# A minibinder for the strand and helix of a halobacterial protein

An arginine stood out at this binding site: a long, positively charged side chain between two valines on a strand, in a neighbourhood rich in acidic residues. Beside the strand lay a helical stretch bearing leucines and an alanine. This surface belonged to the target, a halobacterial output domain-containing protein from Halobacteria, and the design set against it was a 69-residue minibinder.

Target sequence: MSSAPTGHGSSTDLVVELVETLEAAGLDRDEYRLYDYVDVEALEQLLTDSNSDIEVRVTVAGVQIAVTPTGVDVLQDGSASTSE

Starting binder sequence: NPENEEEELNTRYYIFADGNRVREEIAPKVAADEISKKYPGSVIIKSKKTYLKVSDLLIKFVEEYIAKQ

The two are predicted to dock like this:
Amino acid sequence: MSSAPTGHGSSTDLVVELVETLEAAGLDRDEYRLYDYVDVEALEQLLTDSNSDIEVRVTVAGVQIAVTPTGVDVLQDGSASTSE
Amino acid sequence: NPENEEEELNTRYYIFADGNRVREEIAPKVAADEISKKYPGSVIIKSKKTYLKVSDLLIKFVEEYIAKQ
Repeated sequence: MSSAPTGHGSSTDLVVELVETLEAAGLDRDEYRLYDYVDVEALEQLLTDSNSDIEVRVTVAGVQIAVTPTGVDVLQDGSASTSE
Repeated sequence: NPENEEEELNTRYYIFADGNRVREEIAPKVAADEISKKYPGSVIIKSKKTYLKVSDLLIKFVEEYIAKQ
């Protein structure tokens, strides 16, 4: 149960994490409806039920993401020029 | 760590695609990435078991996801 002190140890709603990750990739929440693409409650239950490392890759509005029990990441395809 | 090498060798990627319930073992991560680009309506599930535990939750999620695409 030990984790790095990065501030990610706090519980975060999966929906919030998905929206924030997609927004960082350039997709505003006003441009799509998350539930039109992914049943987030079902995804959360699947991740919770798994007793092994599971990574679920899905696409939302043309943005591919990888979802694991530890977090959400964007699988970048060179589709956007991101300012750092 | 020999345990980490053995787990990586046992890692499987399973692909569920529209119109084709394909349960394929894909050992290399690069190949799974290529398939996910070719099939935007696909779901890829990484597992370290020789075969994925197919539960009712997994099937429900995959079928609902594909239906929404």

All structures and binding outcomes here were computed, and none was measured.

In the starting model, the binder's third strand ran along the target strand from Ile54 to Val58. Its second helix supplied Asp33, which formed a salt bridge with that arginine, the target's Arg57, while its third helix lay across the target's helical stretch. Each step made one change to the baseline, meaning the best design so far, and only improvements were carried forward.

## The paired strands and the helix beside them

Introducing the change of lysine 46 to methionine increased the binder's predicted affinity for the target. The lysine, on the third strand, had rested against the target's Glu55 and shared a backbone hydrogen bond with it. Methionine lay against the target's Ile54 instead, and the whole binder shifted. The backbone bond to the target's Arg57 passed from binder Ile44 to Val43, while Ile44 moved onto the target's Ile54.

A flexible, nonpolar side chain suits an isoleucine neighbour, and it may have favored this new alignment of the strands. Met46 became part of the baseline.

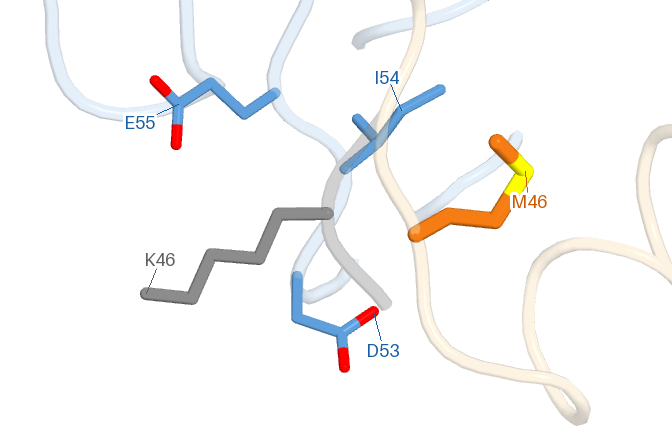
Binder lysine 46 to methionine near target Asp53, Ile54 and Glu55, with the old side chain in gray, the new one in orange and the target's residues in blue. These views use one predicted model apiece and draw its polar contacts as dashes; a bond that most other predictions lack is treated as absent in the text.

When the binder took on isoleucine 44 to valine, the predicted result was no real change in binding. Both side chains nestled against the target's Ile54 and Val56. Valine is one carbon smaller but keeps the branched, oily character that suits a strand, which apparently sufficed. The baseline kept Ile44.

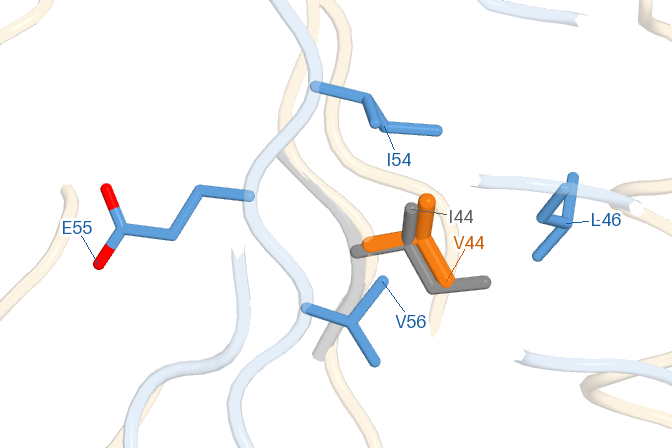
Binder isoleucine 44 to valine, with target Leu46, Ile54, Glu55 and Val56.

The computed outcome of phenylalanine 61 to leucine was a loss of binding. From the third helix, the ring had reached a hydrophobic patch made of the target's Val38, Ala42, Leu43, Leu46 and Val56. Leucine reached only Ala42 and Leu46, and farther along the helix, binder Lys68 lost its hydrogen bond to the backbone of the target's Tyr35. The patch seemed to need the breadth of the ring as well as its greasiness, and Phe61 stayed.

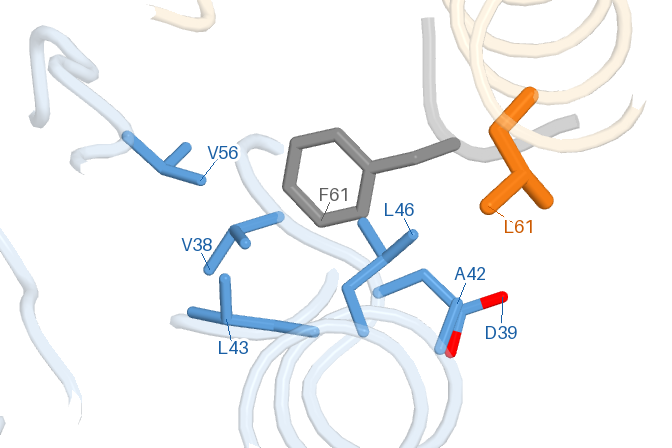
Binder phenylalanine 61 to leucine, with target Val38, Ala42, Leu43, Leu46 and Val56.

With serine 42 to valine swapped in, the design ended up a stronger binder in the model. Both residues, on the third strand, only grazed the target's Arg57 and Val58, so the contacts did not explain the gain. Valine favors strand geometry more than serine does and is less polar, and either property could have helped. Val42 joined Met46 in the baseline.

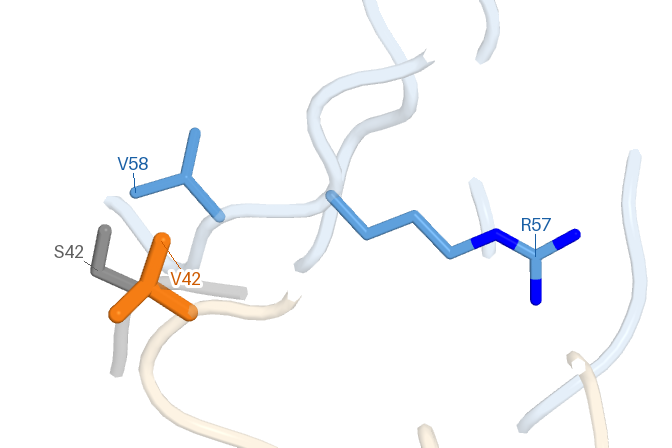
Binder serine 42 to valine, beside target Arg57 and Val58.

## The third helix and the first strand

When lysine 53 to histidine was put into the binder, predicted affinity held. The lysine, on the third helix, had donated a hydrogen bond to the backbone of the target's Asp49, a residue the shorter histidine hardly reached. Elsewhere, the backbone of binder Ala32 gained a hydrogen bond to the target's Arg57. Either the lysine's bond was worth little or the new one offset it, and the change was not kept.

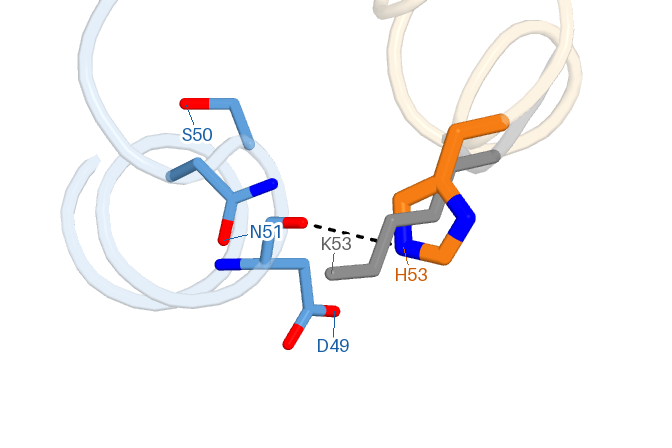
Binder lysine 53 to histidine, with target Asp49, Ser50 and Asn51.

Changing arginine 12 to lysine decreased the binder's modelled affinity. This position lay on the first strand, where neither residue made lasting contact with the target. Some packing even appeared elsewhere, including binder Phe61 against the target's Val58, so the contacts left the loss unexplained. Arginine may have mattered to the binder's own fold, and it remained in the baseline.

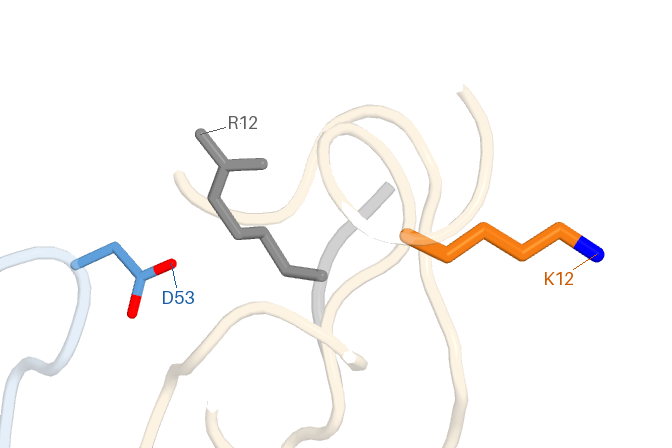
Binder arginine 12 to lysine, shown with target Asp53.

Once the binder took on leucine 58 to alanine, the result was an improvement in predicted binding. The leucine, on the third helix, had pressed against the target's Leu46, which alanine merely brushed. However, binder Ser47 now settled against the target's Asp53 and formed a backbone-to-backbone hydrogen bond with it, and the backbone of binder Ala32 bonded to the target's Arg57.

One reading is that leucine had acted as a wedge, and that removing its bulk let the strand pairing extend. Ala58 entered the baseline alongside Val42 and Met46.

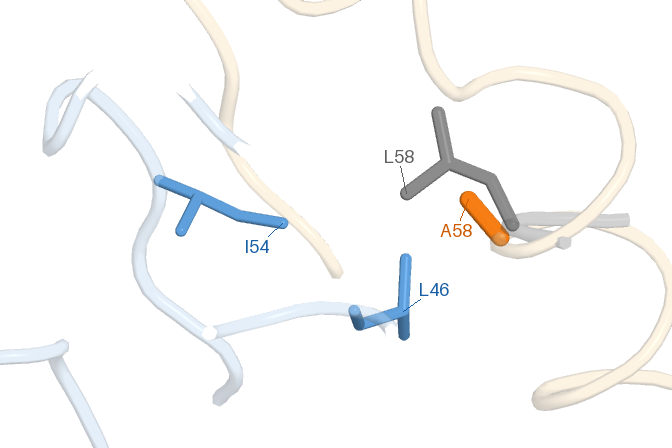
Binder leucine 58 to alanine, with target Leu46 and Ile54.

## Around the target's arginine

The modelled outcome of aspartate 33 to asparagine was no real change in binding. The aspartate's salt bridge with the target's Arg57 gave way to a hydrogen bond from the similarly shaped but neutral amide. A polar partner seemed to be enough, perhaps because water weakens the attraction between charges on a protein's surface. Asp33 stayed.

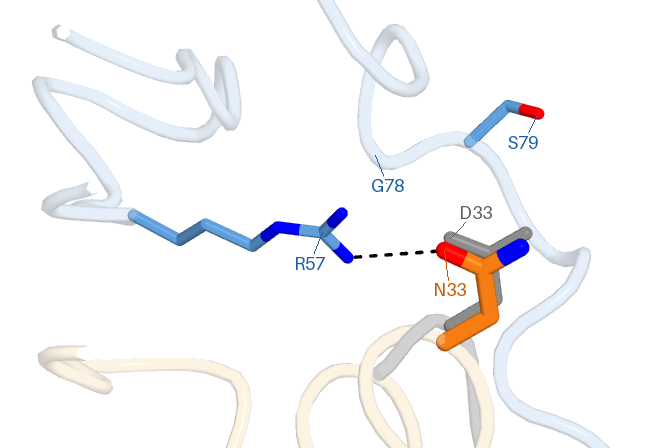
Binder aspartate 33 to asparagine, with target Arg57, Gly78 and Ser79.

After a swap of serine 36 to alanine, the design was predicted to bind much like the baseline. On the second helix, serine had hydrogen-bonded to the target's Arg57 and, through its backbone, to the target's Gln64. Alanine simply leaned on Arg57. Binder Ala32 also lost its bond to that arginine, while binder Thr50 gained contact with the target's Asp53. New packing may have balanced the lost bonds, and the baseline kept its serine.

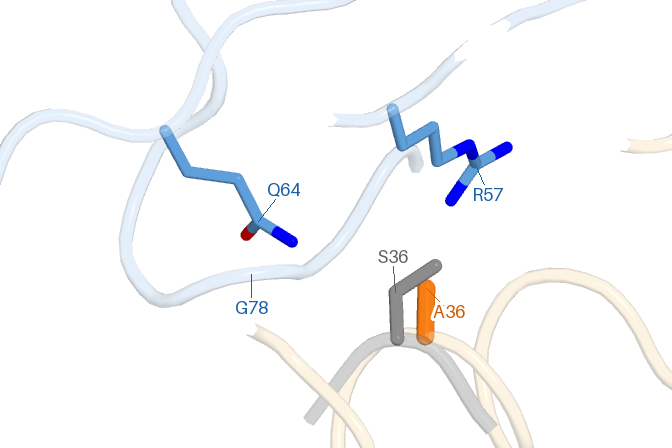
Binder serine 36 to alanine, with target Arg57, Gln64 and Gly78.

With proline 40 to aspartate in the binder, computed affinity held steady. This loop residue hydrogen-bonded to the target's Thr59 through its backbone both before and after. A bond of that kind needs no particular side chain, which probably explains why such different residues served equally well. Pro40 was retained.

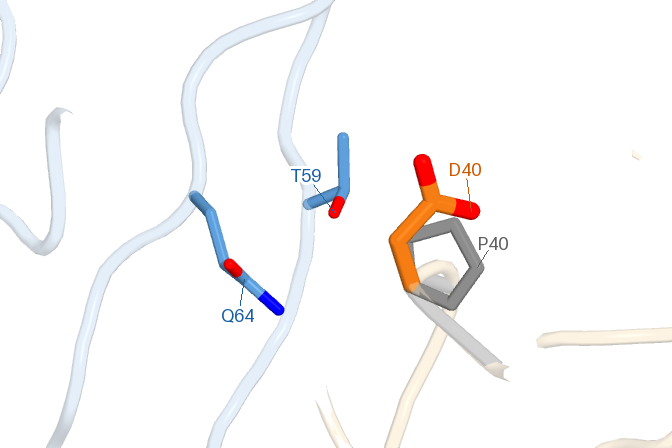
Binder proline 40 to aspartate, near target Thr59 and Gln64.

## Facing the target's Leu46 and its strand

Introducing alanine 58 to tryptophan lowered the binder's predicted affinity. The large ring restored packing against the target's Leu46, but binder Ser47 lost its backbone pairing with the target's Asp53, making a different hydrogen bond to it instead. Binder Tyr65 also let go of the target's Val58 and Thr59.

Both leucine and tryptophan had now touched the target more than alanine and fared worse. That suggested that bulk here came at the expense of better contacts elsewhere. Ala58 stayed.

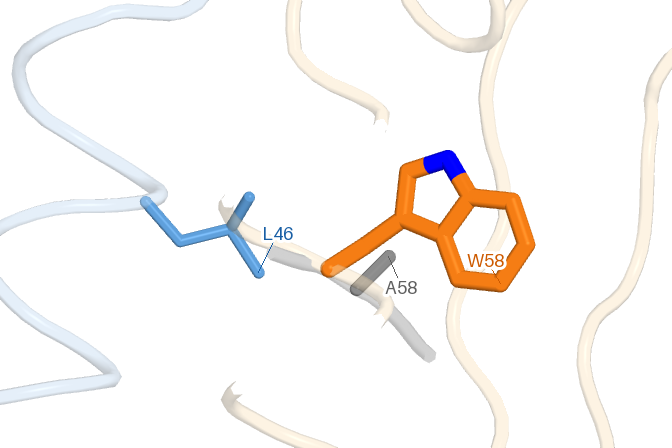
Binder alanine 58 to tryptophan, beside target Leu46.

When the binder took on valine 42 to alanine, predicted binding came out about the same. Alanine, like valine, only skimmed the target's Arg57 and Val58, although binder Phe61 gained contact with that Val58. Since alanine has no special liking for strands, the earlier gain at this position may have owed more to removing serine's hydroxyl than to adding valine's branch. The baseline kept Val42.

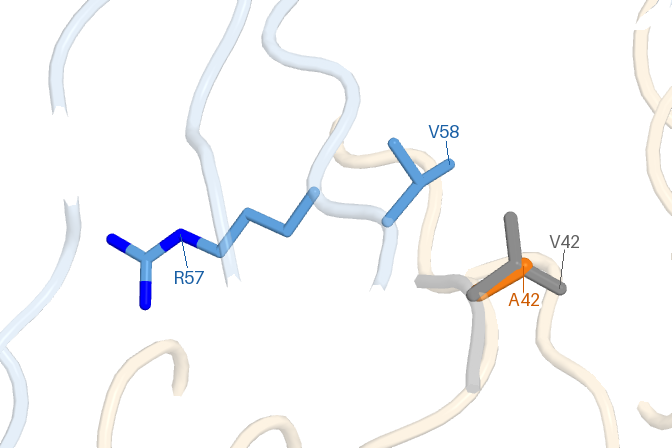
Binder valine 42 to alanine, beside target Arg57 and Val58.

The predicted outcome of isoleucine 44 to histidine was a loss of binding. Isoleucine had fitted against the target's Ile54 and Val56, whereas histidine made only glancing contact with Ile54 and Glu55. The backbone pairing of binder Ser47 with target Asp53 disappeared, as did the bond from binder Ala32 to target Arg57, and new hydrogen bonds to Asp53 did not make up the difference. Given that valine had been tolerated, a flat, polar ring was probably a poor match for this oily spot. Ile44 remained.

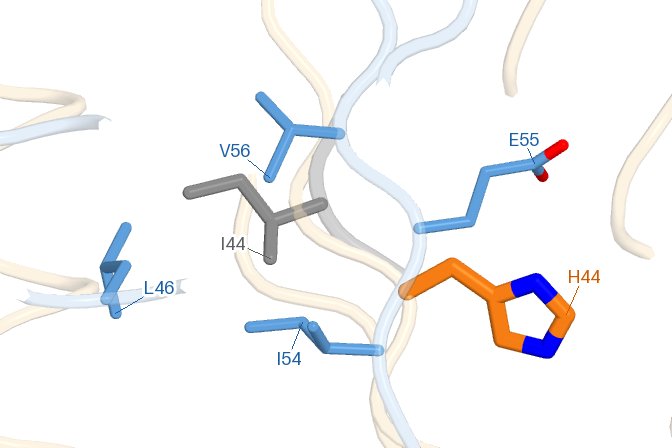
Binder isoleucine 44 to histidine, with target Leu46, Ile54, Glu55 and Val56.

## The first strand and the length of the third helix

With threonine 11 to isoleucine swapped in, the design ended up level with the baseline in modelled binding. Neither residue, on the first strand, kept up any contact with the target. Binder Thr50 picked up packing and a hydrogen bond at the target's Asp53, to no evident benefit, and the change was left behind.

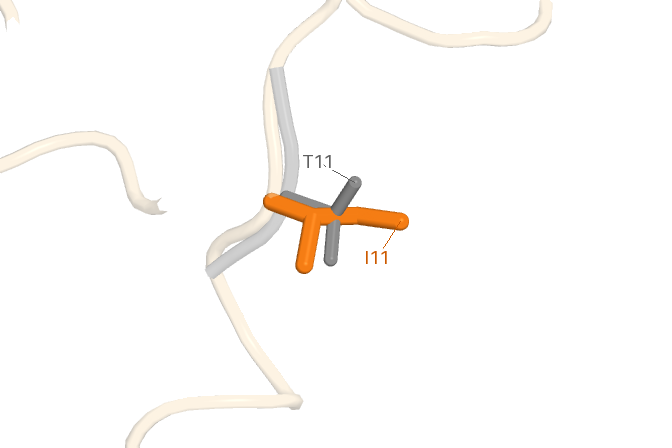
Binder threonine 11 to isoleucine, with no target residue close enough to be drawn.

When lysine 49 to leucine went into the binder, expected affinity stayed about where it was. The lysine had lightly touched the target's Asn51 from the third helix, and leucine had no stable partner on the target. Binder Thr50 again gained a bond to the backbone of the target's Asp53. There seemed to be little to lose at this position, and Lys49 stayed.

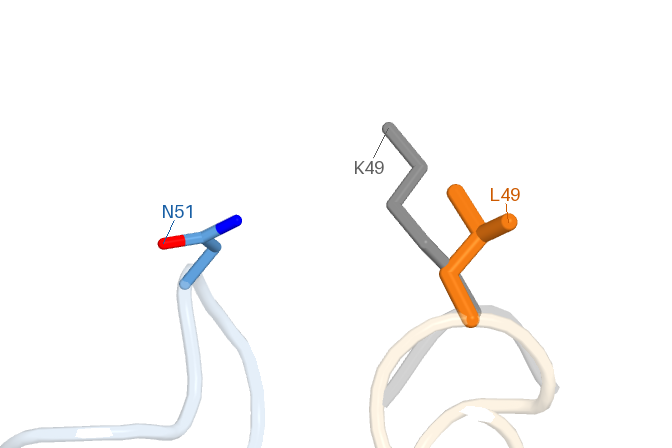
Binder lysine 49 to leucine, near target Asn51.

Introducing lysine 53 to alanine left predicted affinity essentially unchanged. In this baseline, the lysine both lay against the target's Asp49 and hydrogen-bonded to its backbone. Alanine did neither, and no new contact appeared in compensation, which suggested that the lysine's contacts contributed little. The change was not carried forward.

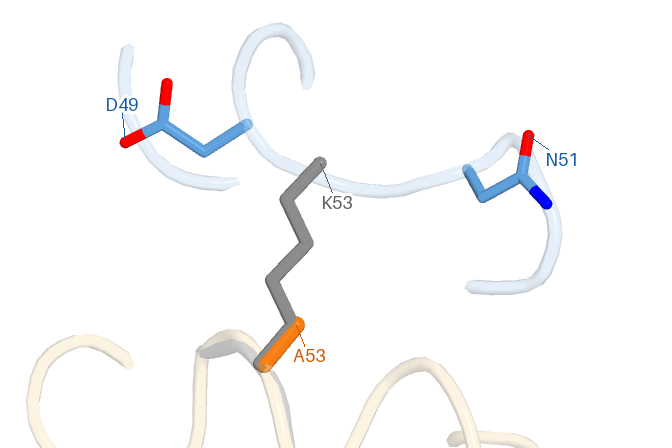
Binder lysine 53 to alanine, with target Asp49 and Asn51.

When the binder took on lysine 53 to threonine, the result was again no real change in computed binding. Threonine gave up the lysine's hydrogen bond and scarcely met the target's Asp49, while binder Thr50 gained packing and a hydrogen bond at the target's Asp53. With histidine, alanine and threonine all matching lysine, the position looked permissive. The baseline kept Lys53.

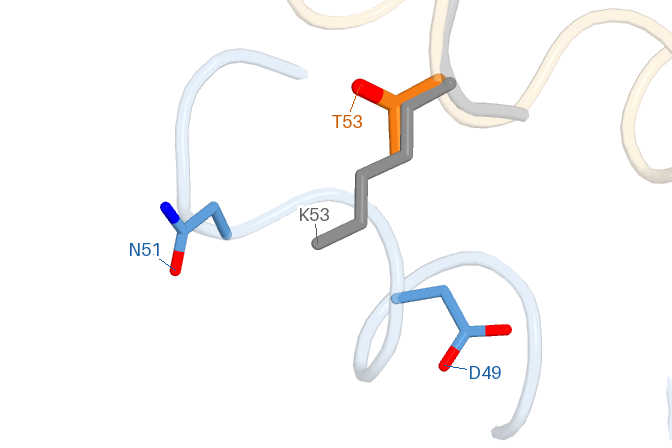
Binder lysine 53 to threonine, with target Asp49 and Asn51.

The outcome of tyrosine 65 to tryptophan was no appreciable shift in predicted binding. Tyrosine had rested on the target's Val58 and hydrogen-bonded to the backbone of its Thr59. Tryptophan, larger and lacking the hydroxyl, sat only loosely by those residues and the target's Tyr37. The tyrosine's contacts may have been dispensable, or offset by a new bond from binder Thr50 to the backbone of the target's Asp53. Tyr65 stayed.

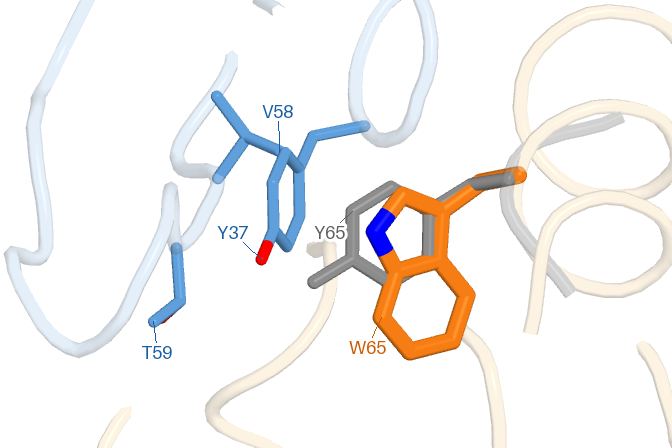
Binder tyrosine 65 to tryptophan, with target Tyr37, Val58 and Thr59.

## The whole interface

The best design carried three changes: lysine 46 to methionine, serine 42 to valine and leucine 58 to alanine. Its predicted binding was far better than that of the starting design, and its interface was modelled with confidence.

Final binder sequence: NPENEEEELNTRYYIFADGNRVREEIAPKVAADEISKKYPGVVIIMSKKTYLKVSDLAIKFVEEYIAKQ

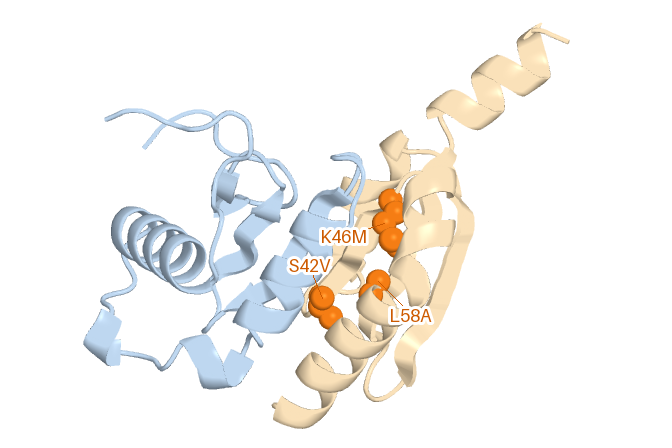
The final complex, with the target in pale blue, the binder in pale orange and the side chains that differ from the start as orange spheres.

The predictions favored a binder that paired its backbone along the target's strand, with binder Gly41, Val43, Ile45 and Ser47 bonded to target Thr59, Arg57, Glu55 and Asp53, respectively. Nonpolar side chains supported that pairing: methionine at binder position 46 against the target's Ile54, isoleucine or valine at 44, and valine or alanine at 42. On the third helix, the preference was for a broad phenylalanine ring at 61 to cover the hydrophobic patch, and a small alanine at 58 opposite the target's Leu46.

Polar contacts allowed more freedom. The target's Arg57 accepted a charged or a neutral partner at binder position 33, and positions 11, 36, 40, 49, 53 and 65 tolerated the replacements tried. The choices to avoid, according to the predictions, were bulk at 58, a smaller leucine at 61, histidine at 44, lysine at 46, serine at 42 and, for reasons the interface did not reveal, lysine in place of the binder's Arg12.